Shaping a minibinder to the surface of YajA

The binding site on YajA, a protein from Enterobacteriaceae, poses a problem of mixed chemistry. Aromatic and aliphatic side chains lie among charged groups, amides and exposed backbone, so a binder must cover the greasy patches while finding partners for the polar atoms it buries.

The target sequence: MQNKPTPEEVKNARVAAGLTLKEAADIFGYQLNSWQMKESAGKASRSLSIGEYQYLLLLANMHPSYRLVKNNLPYLQMQV

The starting binder, 72 residues long: LLNESLAPPEGGPAAGGKEQLAYFQSLVEQARKENPEEANPSPEQNAKNAALLAEYKEEFAKDDAEVLRRRQ

Computed backbone of the complex, before any changes:
């Protein structure tokens, strides 16, 4: 099993969460270029950590063990 | 169908509940504390990163446009 996600796995999760690249970067505290490296191959590639990937999967409703309910995101409910 | 190969980390919360969100947010915060320059590099390093990413710029723009299109 992979400990860290591949660039394609990160991209798929971000898109499934409905996040632009900038929105994902902001949520995780990255400058945009730094986040883009998490979704890039080759020399540009940098791995997203396991913990960060698990949170991204949760946002995408793709986490194998946990699911979001709206009550668990009070800041999101106040903004909507 | 839950995937057994991504079991929750040891010491993490049981499934469900508001502690679940806080736990995962803390993992993100810890990653940033351990490697702050990974997320927010110097302007010089950021320029080098931008150069490495240049060949992917059109692909990134297409991805974002599709996300925004679906949001409508």
């Amino acid at each position: 099993m992979q400990n860290k996600p591949t660039p394609e796995e990160v991209k798929n999760a971000r898109v499934a969460a409905g996040l632009t690249l900038k929105e994902a970067a902001d949520i995780f505290g990255y400058q945009l270029n730094s986040w883009q490296m998490k979704e890039s191959a080759g020399k540009a590639s940098r791995s997203l950590s396991i913990g960060e990937y698990q949170y991204l999967l949760l946002l995408a409703n793709m986490h194998p063990s946990y699911r979001l309910v709206k009550n668990n995101l009070p800041y999101l409910q106040m903004q909507v | 169908l839950l995937n057994e190969s991504l079991a929750p980390p040891e010491g993490g919360p049981a499934a469900g509940g508001k502690e679940q969100l806080a736990y995962f947010q803390s993992l993100v915060e810890q990653a940033r504390k351990e490697n702050p320059e990974e997320a927010n590099p110097s302007p010089e390093q950021n320029a080098k990163n931008a150069a490495l990413l240049a060949e992917y710029k059109e692909e990134f723009a297409k991805d974002d446009a599709e996300v925004l299109r679906r949001r409508q």

Every structure and every shift in binding described here is computed rather than measured. Each variant is built on the best design so far, called the incumbent, and compared with it.

1. The variant with methionine in place of Asn49 and leucine in place of Asp64 is predicted to underperform the incumbent by a wide margin. In the incumbent, Asn49 rests on target Met37, while Asp64 forms a salt bridge with target Arg14 and a hydrogen bond to the backbone of target Leu21. Leucine can make neither bond, a plausible cause, but the variant has no reliable modelled placement to confirm it.

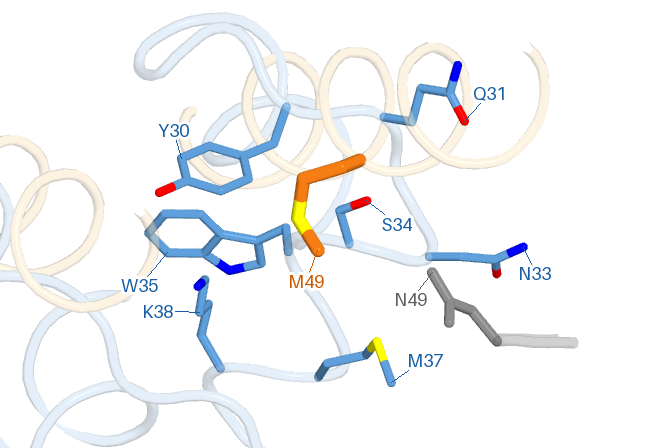
Methionine (orange) in place of Asn49 (gray), with the variant laid onto the earlier pose and target residues including Asn33, Ser34 and Met37 in blue. In every panel, a dashed line is a polar contact in that particular model; only those that persist from model to model count as bonds in the text.

2. Bearing asparagine in place of Phe24 and serine in place of Asp64, the binder is predicted to bind far less strongly. Phe24, in the first helix, normally nestles among target Gln54, Tyr55, Leu58, His63 and Tyr66. No trustworthy complex emerges for the variant; losing that ring, the charge facing target Arg14, or both could be responsible.

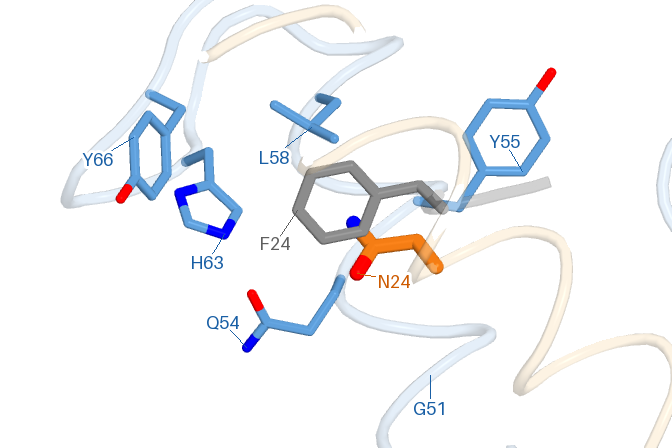
Asparagine in place of Phe24, with target Gln54, Tyr55, Leu58 and Tyr66.

3. With the incumbent as the baseline, arginine in place of Leu53 lowers predicted affinity. This second-helix leucine lies against target Asn33, Gln36 and Met37. Arginine hydrogen-bonds to the amides but leaves the methionine, and binder Ala39 loses its hold on the target. The new polar bonds apparently do not repay the lost nonpolar packing.

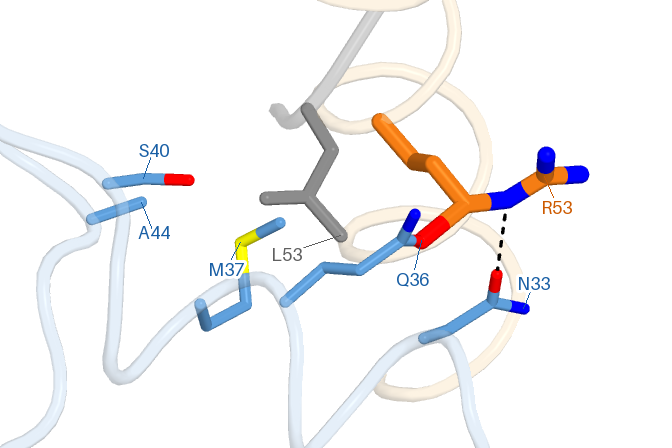
Arginine in place of Leu53, with target Asn33, Gln36 and Met37.

4. If you put arginine in place of Ala39 and tyrosine in place of Phe60, predicted binding goes down. Arg39, in the loop after the first helix, gains a salt bridge to target Glu52. Tyr60, in the third helix, keeps the ring's packing and hydrogen-bonds to target Ser40 and the Gln36 backbone. Binder Asn40 and Tyr56 give up contacts, however, and stripping water from the added polar groups may cost more than their bonds return.

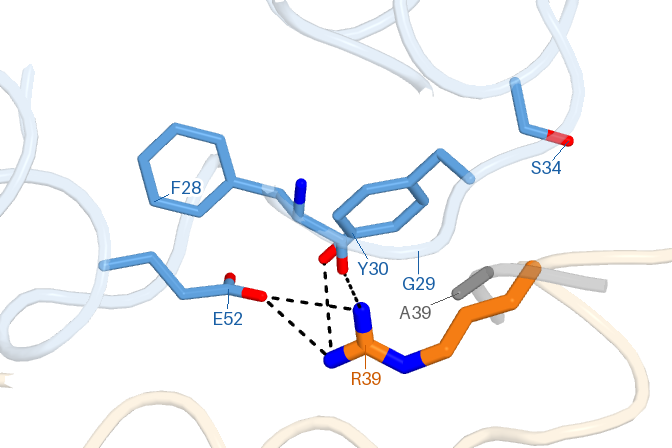
Arginine in place of Ala39, with target Phe28, Tyr30 and Glu52.

5. Tyrosine in place of Gly17 and histidine in place of Arg71 give a variant expected to underperform the incumbent. Position 17 has no lasting target contact either way. His71, near the binder's end, preserves the hydrogen bond to the backbone of target Gly18 but drops the salt bridge to target Glu23. That lost charge pair may contribute.

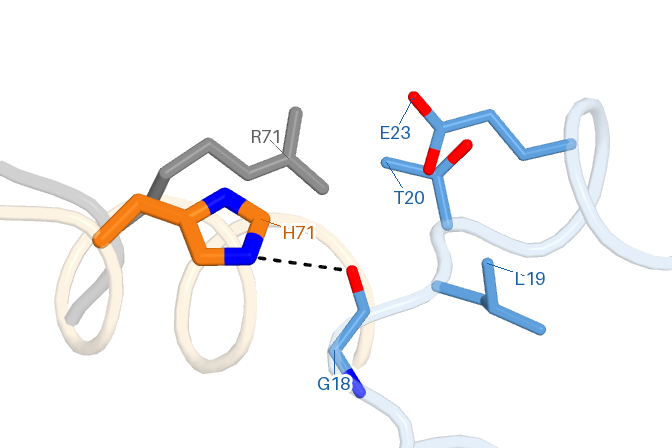
Histidine in place of Arg71, with target Gly18 and Glu23.

6. Bearing serine in place of Ala15, the binder is predicted to bind more strongly. Neither residue at this loop position makes a stable contact with the target. Elsewhere, binder Leu6 settles against target Leu58, while binder Ala39 and Asn40 shed hydrogen bonds. The contacts offer no direct explanation. Ser15 is carried forward in the new incumbent.

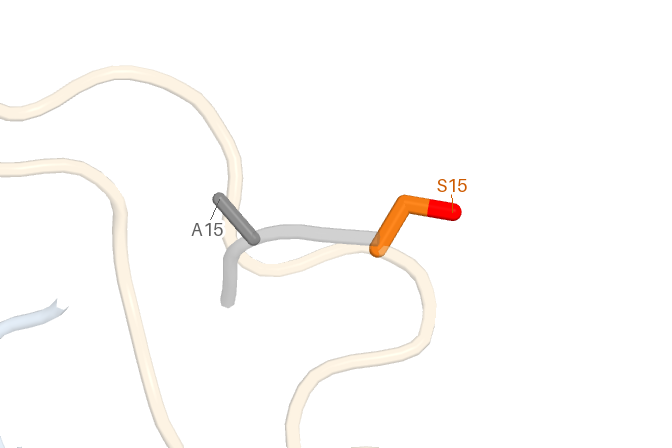
Serine in place of Ala15, with the old binder laid onto the new pose and no target residue near enough to draw.

7. Relative to the incumbent, phenylalanine in place of Leu53 and glutamate in place of Asp64 sharply lower computed affinity. Phe53 touches target Gln36 but no longer Asn33 or Met37. Glu64 stays against target Thr20, losing the bonds to target Arg14 and the Leu21 backbone. The blame cannot be divided, but keeping a charge evidently does not guarantee keeping its partners when the side chain lengthens.

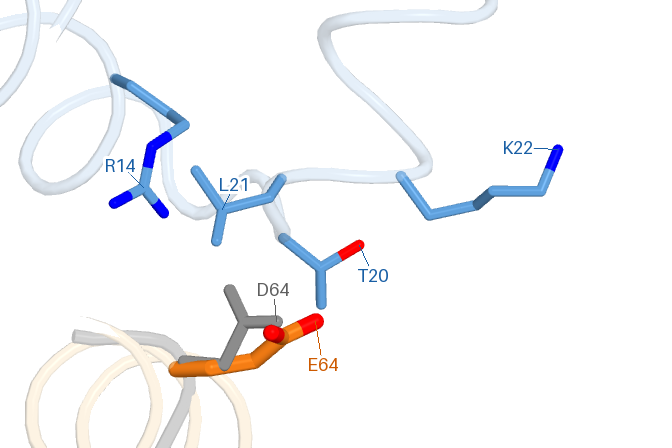
Glutamate in place of Asp64, with target Arg14, Thr20 and Leu21.

8. If you put glutamate in place of Asn3 and aspartate in place of Glu4, predicted binding stays about where it was. Both sit in the binder's N-terminal strand. Position 3 goes from grazing target residues 69 to 72 to resting on target Leu73, and position 4 remains against target Lys70. Neither change is kept.

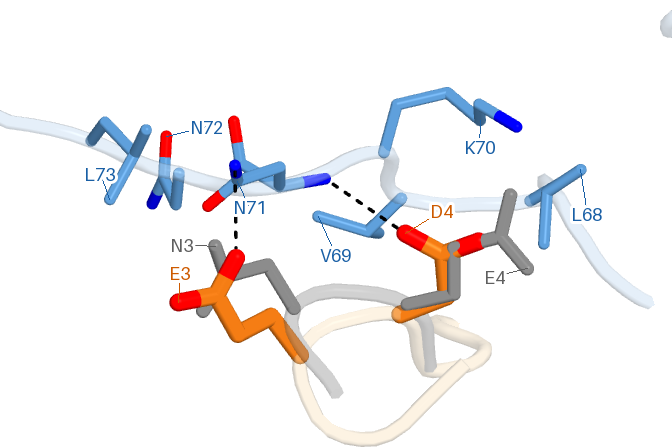
Glutamate in place of Asn3 and aspartate in place of Glu4, with target Leu68 through Leu73.

9. With alanine in place of Val28 and asparagine in place of Arg70, the variant is predicted to fall behind the incumbent. Val28, in the first helix, fits against target Phe28, Glu52 and Tyr55, whereas alanine reaches only Glu52. Arg70 merely brushes target Val15, so its replacement seems less likely to matter than the reduced bulk against the aromatic rings.

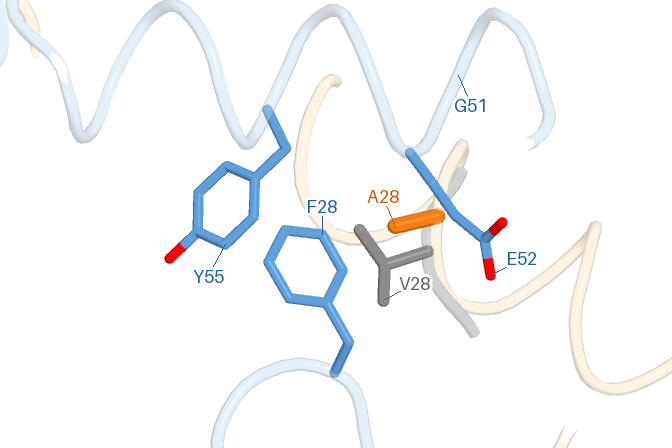
Alanine in place of Val28, with target Phe28, Glu52 and Tyr55.

10. Bearing lysine in place of Gln25 and valine in place of Leu53, the binder is expected to bind more strongly. Lys25 still lies on target Tyr55, without glutamine's hydrogen bond. Val53 releases target Asn33 but, unlike arginine or phenylalanine, retains both Gln36 and Met37. Binder Tyr56 and Phe60 gain packing on target Ala41 and Glu39, respectively, perhaps because valine lets them approach. Either change could supply the benefit, and both join the incumbent.

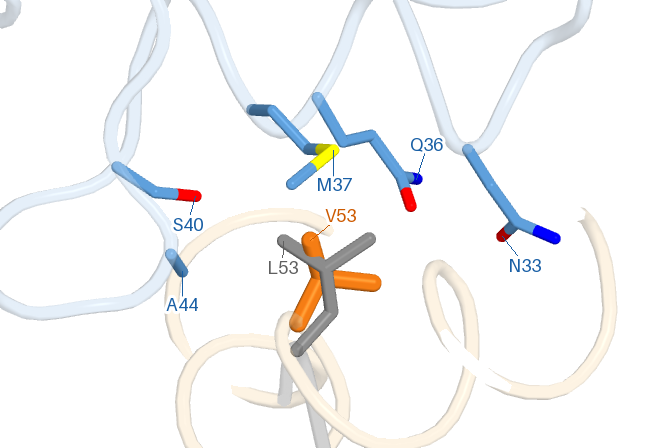
Valine in place of Leu53, with target Asn33, Gln36 and Met37.

11. Against the incumbent baseline, methionine in place of Leu6 and alanine in place of Val28 lower modelled affinity. Leu6 tucks against target Leu58, Tyr66 and Leu68, while methionine only skims target Arg67. The binder's strand also loses its backbone hydrogen bonds to target Arg67, Val69 and Asn71. Ala28 keeps valine's partners this time, so the loosened strand is a likely contributor.

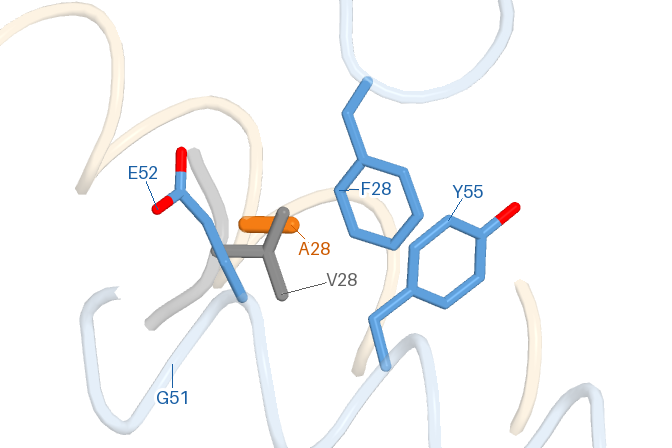
Alanine in place of Val28, beside target Phe28, Gly51, Glu52 and Tyr55.

12. If you put tyrosine in place of Glu4, predicted binding essentially stays put. The salt bridge to target Lys70 gives way to broader packing along target Leu68, Val69 and Lys70, and binder Ala39 and Asn40 regain hydrogen bonds. Gains and losses seem to cancel, and Glu4 remains.

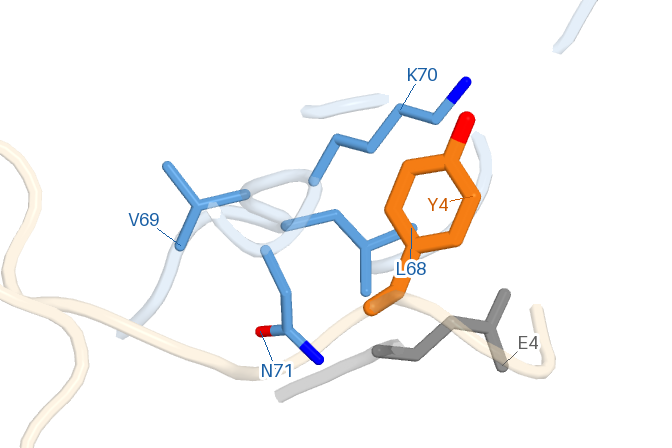
Tyrosine in place of Glu4, with target Leu68, Val69 and Lys70.

13. The variant with alanine in place of Glu37 is predicted to roughly match the incumbent. This loop glutamate hardly reaches target Ser34, and alanine has no persistent partner. There appears to be little here to lose, and the incumbent stands.

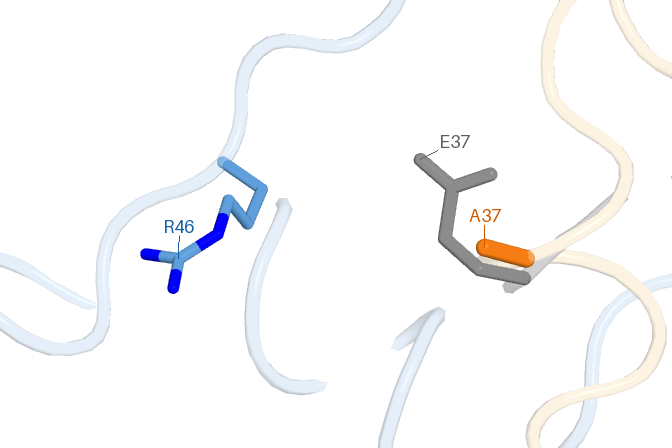
Alanine in place of Glu37, with target Arg46.

14. Bearing asparagine in place of Ala7 and methionine in place of Val28, the binder is predicted to bind much less strongly. Asn7 keeps the backbone bond to target Arg67 while shifting its packing to target Val69. Met28 meets the same target residues as valine. The contacts do not explain so large a drop, though a longer side chain might crowd target Phe28 and Tyr55.

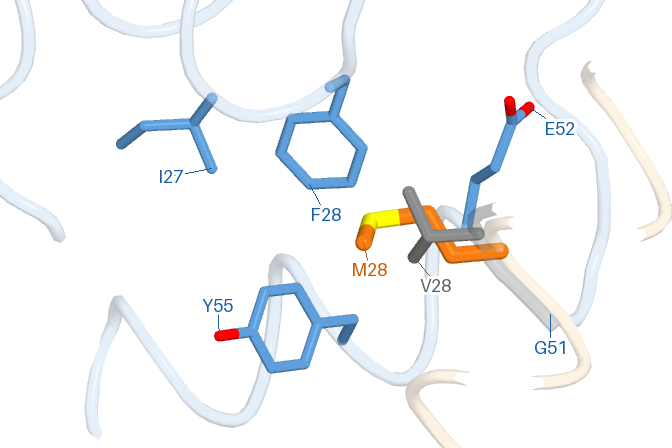
Methionine in place of Val28, with target Phe28, Glu52 and Tyr55.

15. With the incumbent as the reference, arginine in place of Leu27 and isoleucine in place of Phe60 greatly lower predicted affinity. Arg27 stays on target Gly51 and adds a hydrogen bond to target Gln54. Ile60 holds target Leu21 but loses Gln36 and Glu39, and binder Asp63 switches its salt bridge from target Arg14 to Lys11. Isoleucine may be unable to span the surface a flat ring covers, although arginine could share the blame.

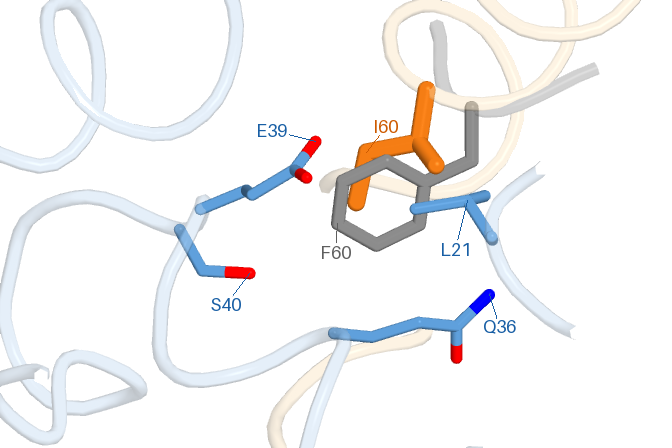
Isoleucine in place of Phe60, with target Leu21, Gln36 and Glu39.

16. If you put tyrosine in place of Pro41 and alanine in place of Arg70, computed binding goes down. Proline's packing against target Gln31 is exchanged for a hydrogen bond from the binder's backbone, while position 70 loses only a glancing contact with target Val15. Proline restricts backbone motion, so it may help hold this loop in shape.

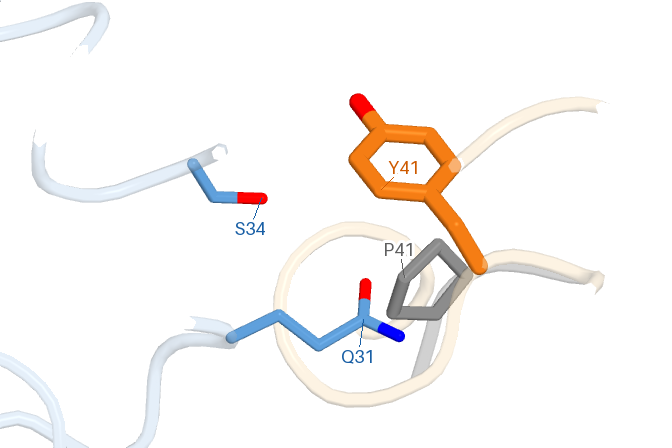
Tyrosine in place of Pro41, with target Gln31 and Ser34.

17. Valine in place of Glu37 and phenylalanine in place of Glu38 yield a variant predicted to trail the incumbent. Phe38 finds target Met37 and Arg46, but forfeits glutamate's salt bridge to target Lys38, packing on Tyr30 and backbone pairing with Gln31. Since position 37 tolerates alanine and valine there makes no lasting contact, losing Glu38 is the likelier cause.

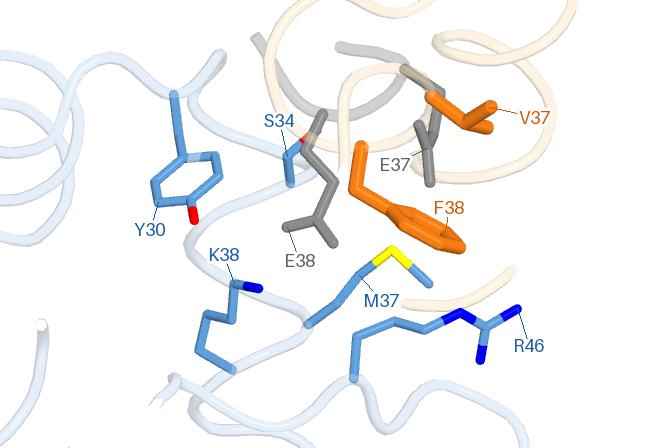
Valine in place of Glu37 and phenylalanine in place of Glu38, with target Tyr30, Met37, Lys38 and Arg46.

18. Bearing aspartate in place of Glu59, the binder is expected to bind with about the same strength. In the incumbent, this third-helix glutamate has only a marginal contact with target Lys11, and the shorter aspartate has no steady one. The pairing seems to contribute little, and the change is not kept.

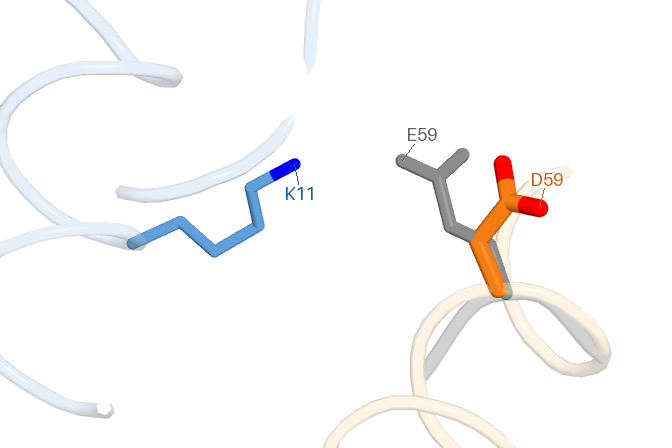
Aspartate in place of Glu59, with target Lys11.

19. Taking the incumbent as the baseline, arginine in place of Pro8 and leucine in place of Asn46 raise predicted affinity. Arg8, just beyond the strand, only grazes target Arg67. In the second helix, position 46 trades a hydrogen bond to target Asn33 for packing on target Gln31. Binder Ala14 also comes to rest on target Tyr66, while binder Phe60 leaves target Glu39. The added nonpolar contact may help, but neither change is tested alone. Both are kept.

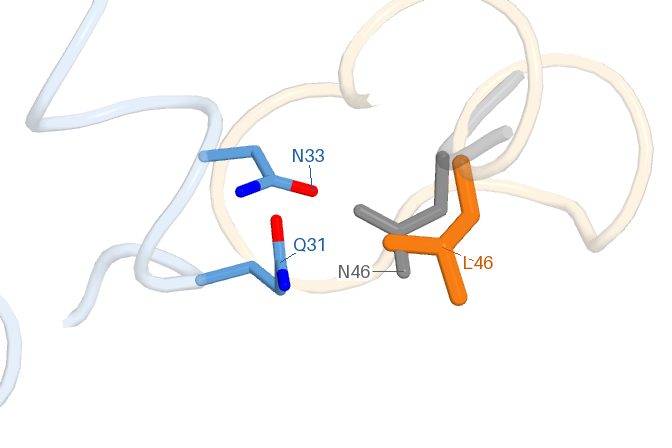
Leucine in place of Asn46, with target Gln31 and Asn33.

The best design overall is variant 19, which carries Arg8, Ser15, Lys25, Leu46 and Val53 and is predicted to bind far more strongly than the starting binder.

Its sequence: LLNESLARPEGGPASGGKEQLAYFKSLVEQARKENPEEANPSPEQLAKNAALVAEYKEEFAKDDAEVLRRRQ

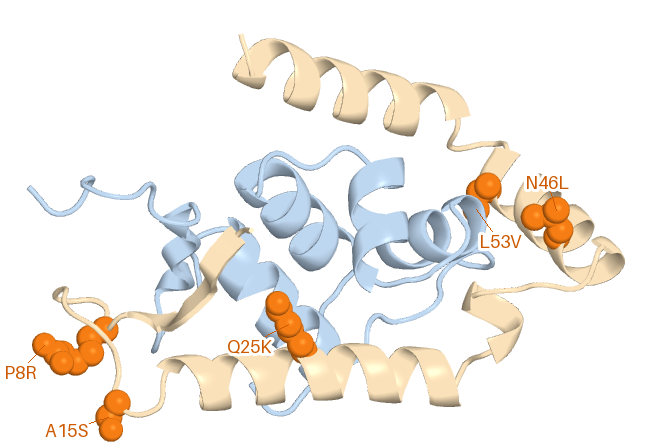
The final complex, with the target pale blue, the binder pale orange and the side chains that differ from the start as orange spheres.

The predictions favor a binder that covers YajA's nonpolar patches with closely sized side chains, although most of the evidence comes from paired changes. Binder Leu6 and Phe24 cover target Leu58 and Tyr66, beside a strand paired with the target's backbone. Valine suits binder position 28, against target Phe28 and Tyr55. Binder position 53 does best with a compact aliphatic group on target Gln36 and Met37, and position 60 with a plain aromatic ring on target Leu21 and Gln36. Binder Pro41 and Leu46 add packing on target Gln31.

The favored charges are those with well-placed partners: binder Asp64 with target Arg14, binder Glu38 with target Lys38, and binder Arg71 with target Glu23. In the binder, the predictions argue against replacing Asp64, even with glutamate, against shrinking or lengthening Val28, against a bulky or charged residue at position 53, and against giving up snug packing merely to add hydrogen bonds.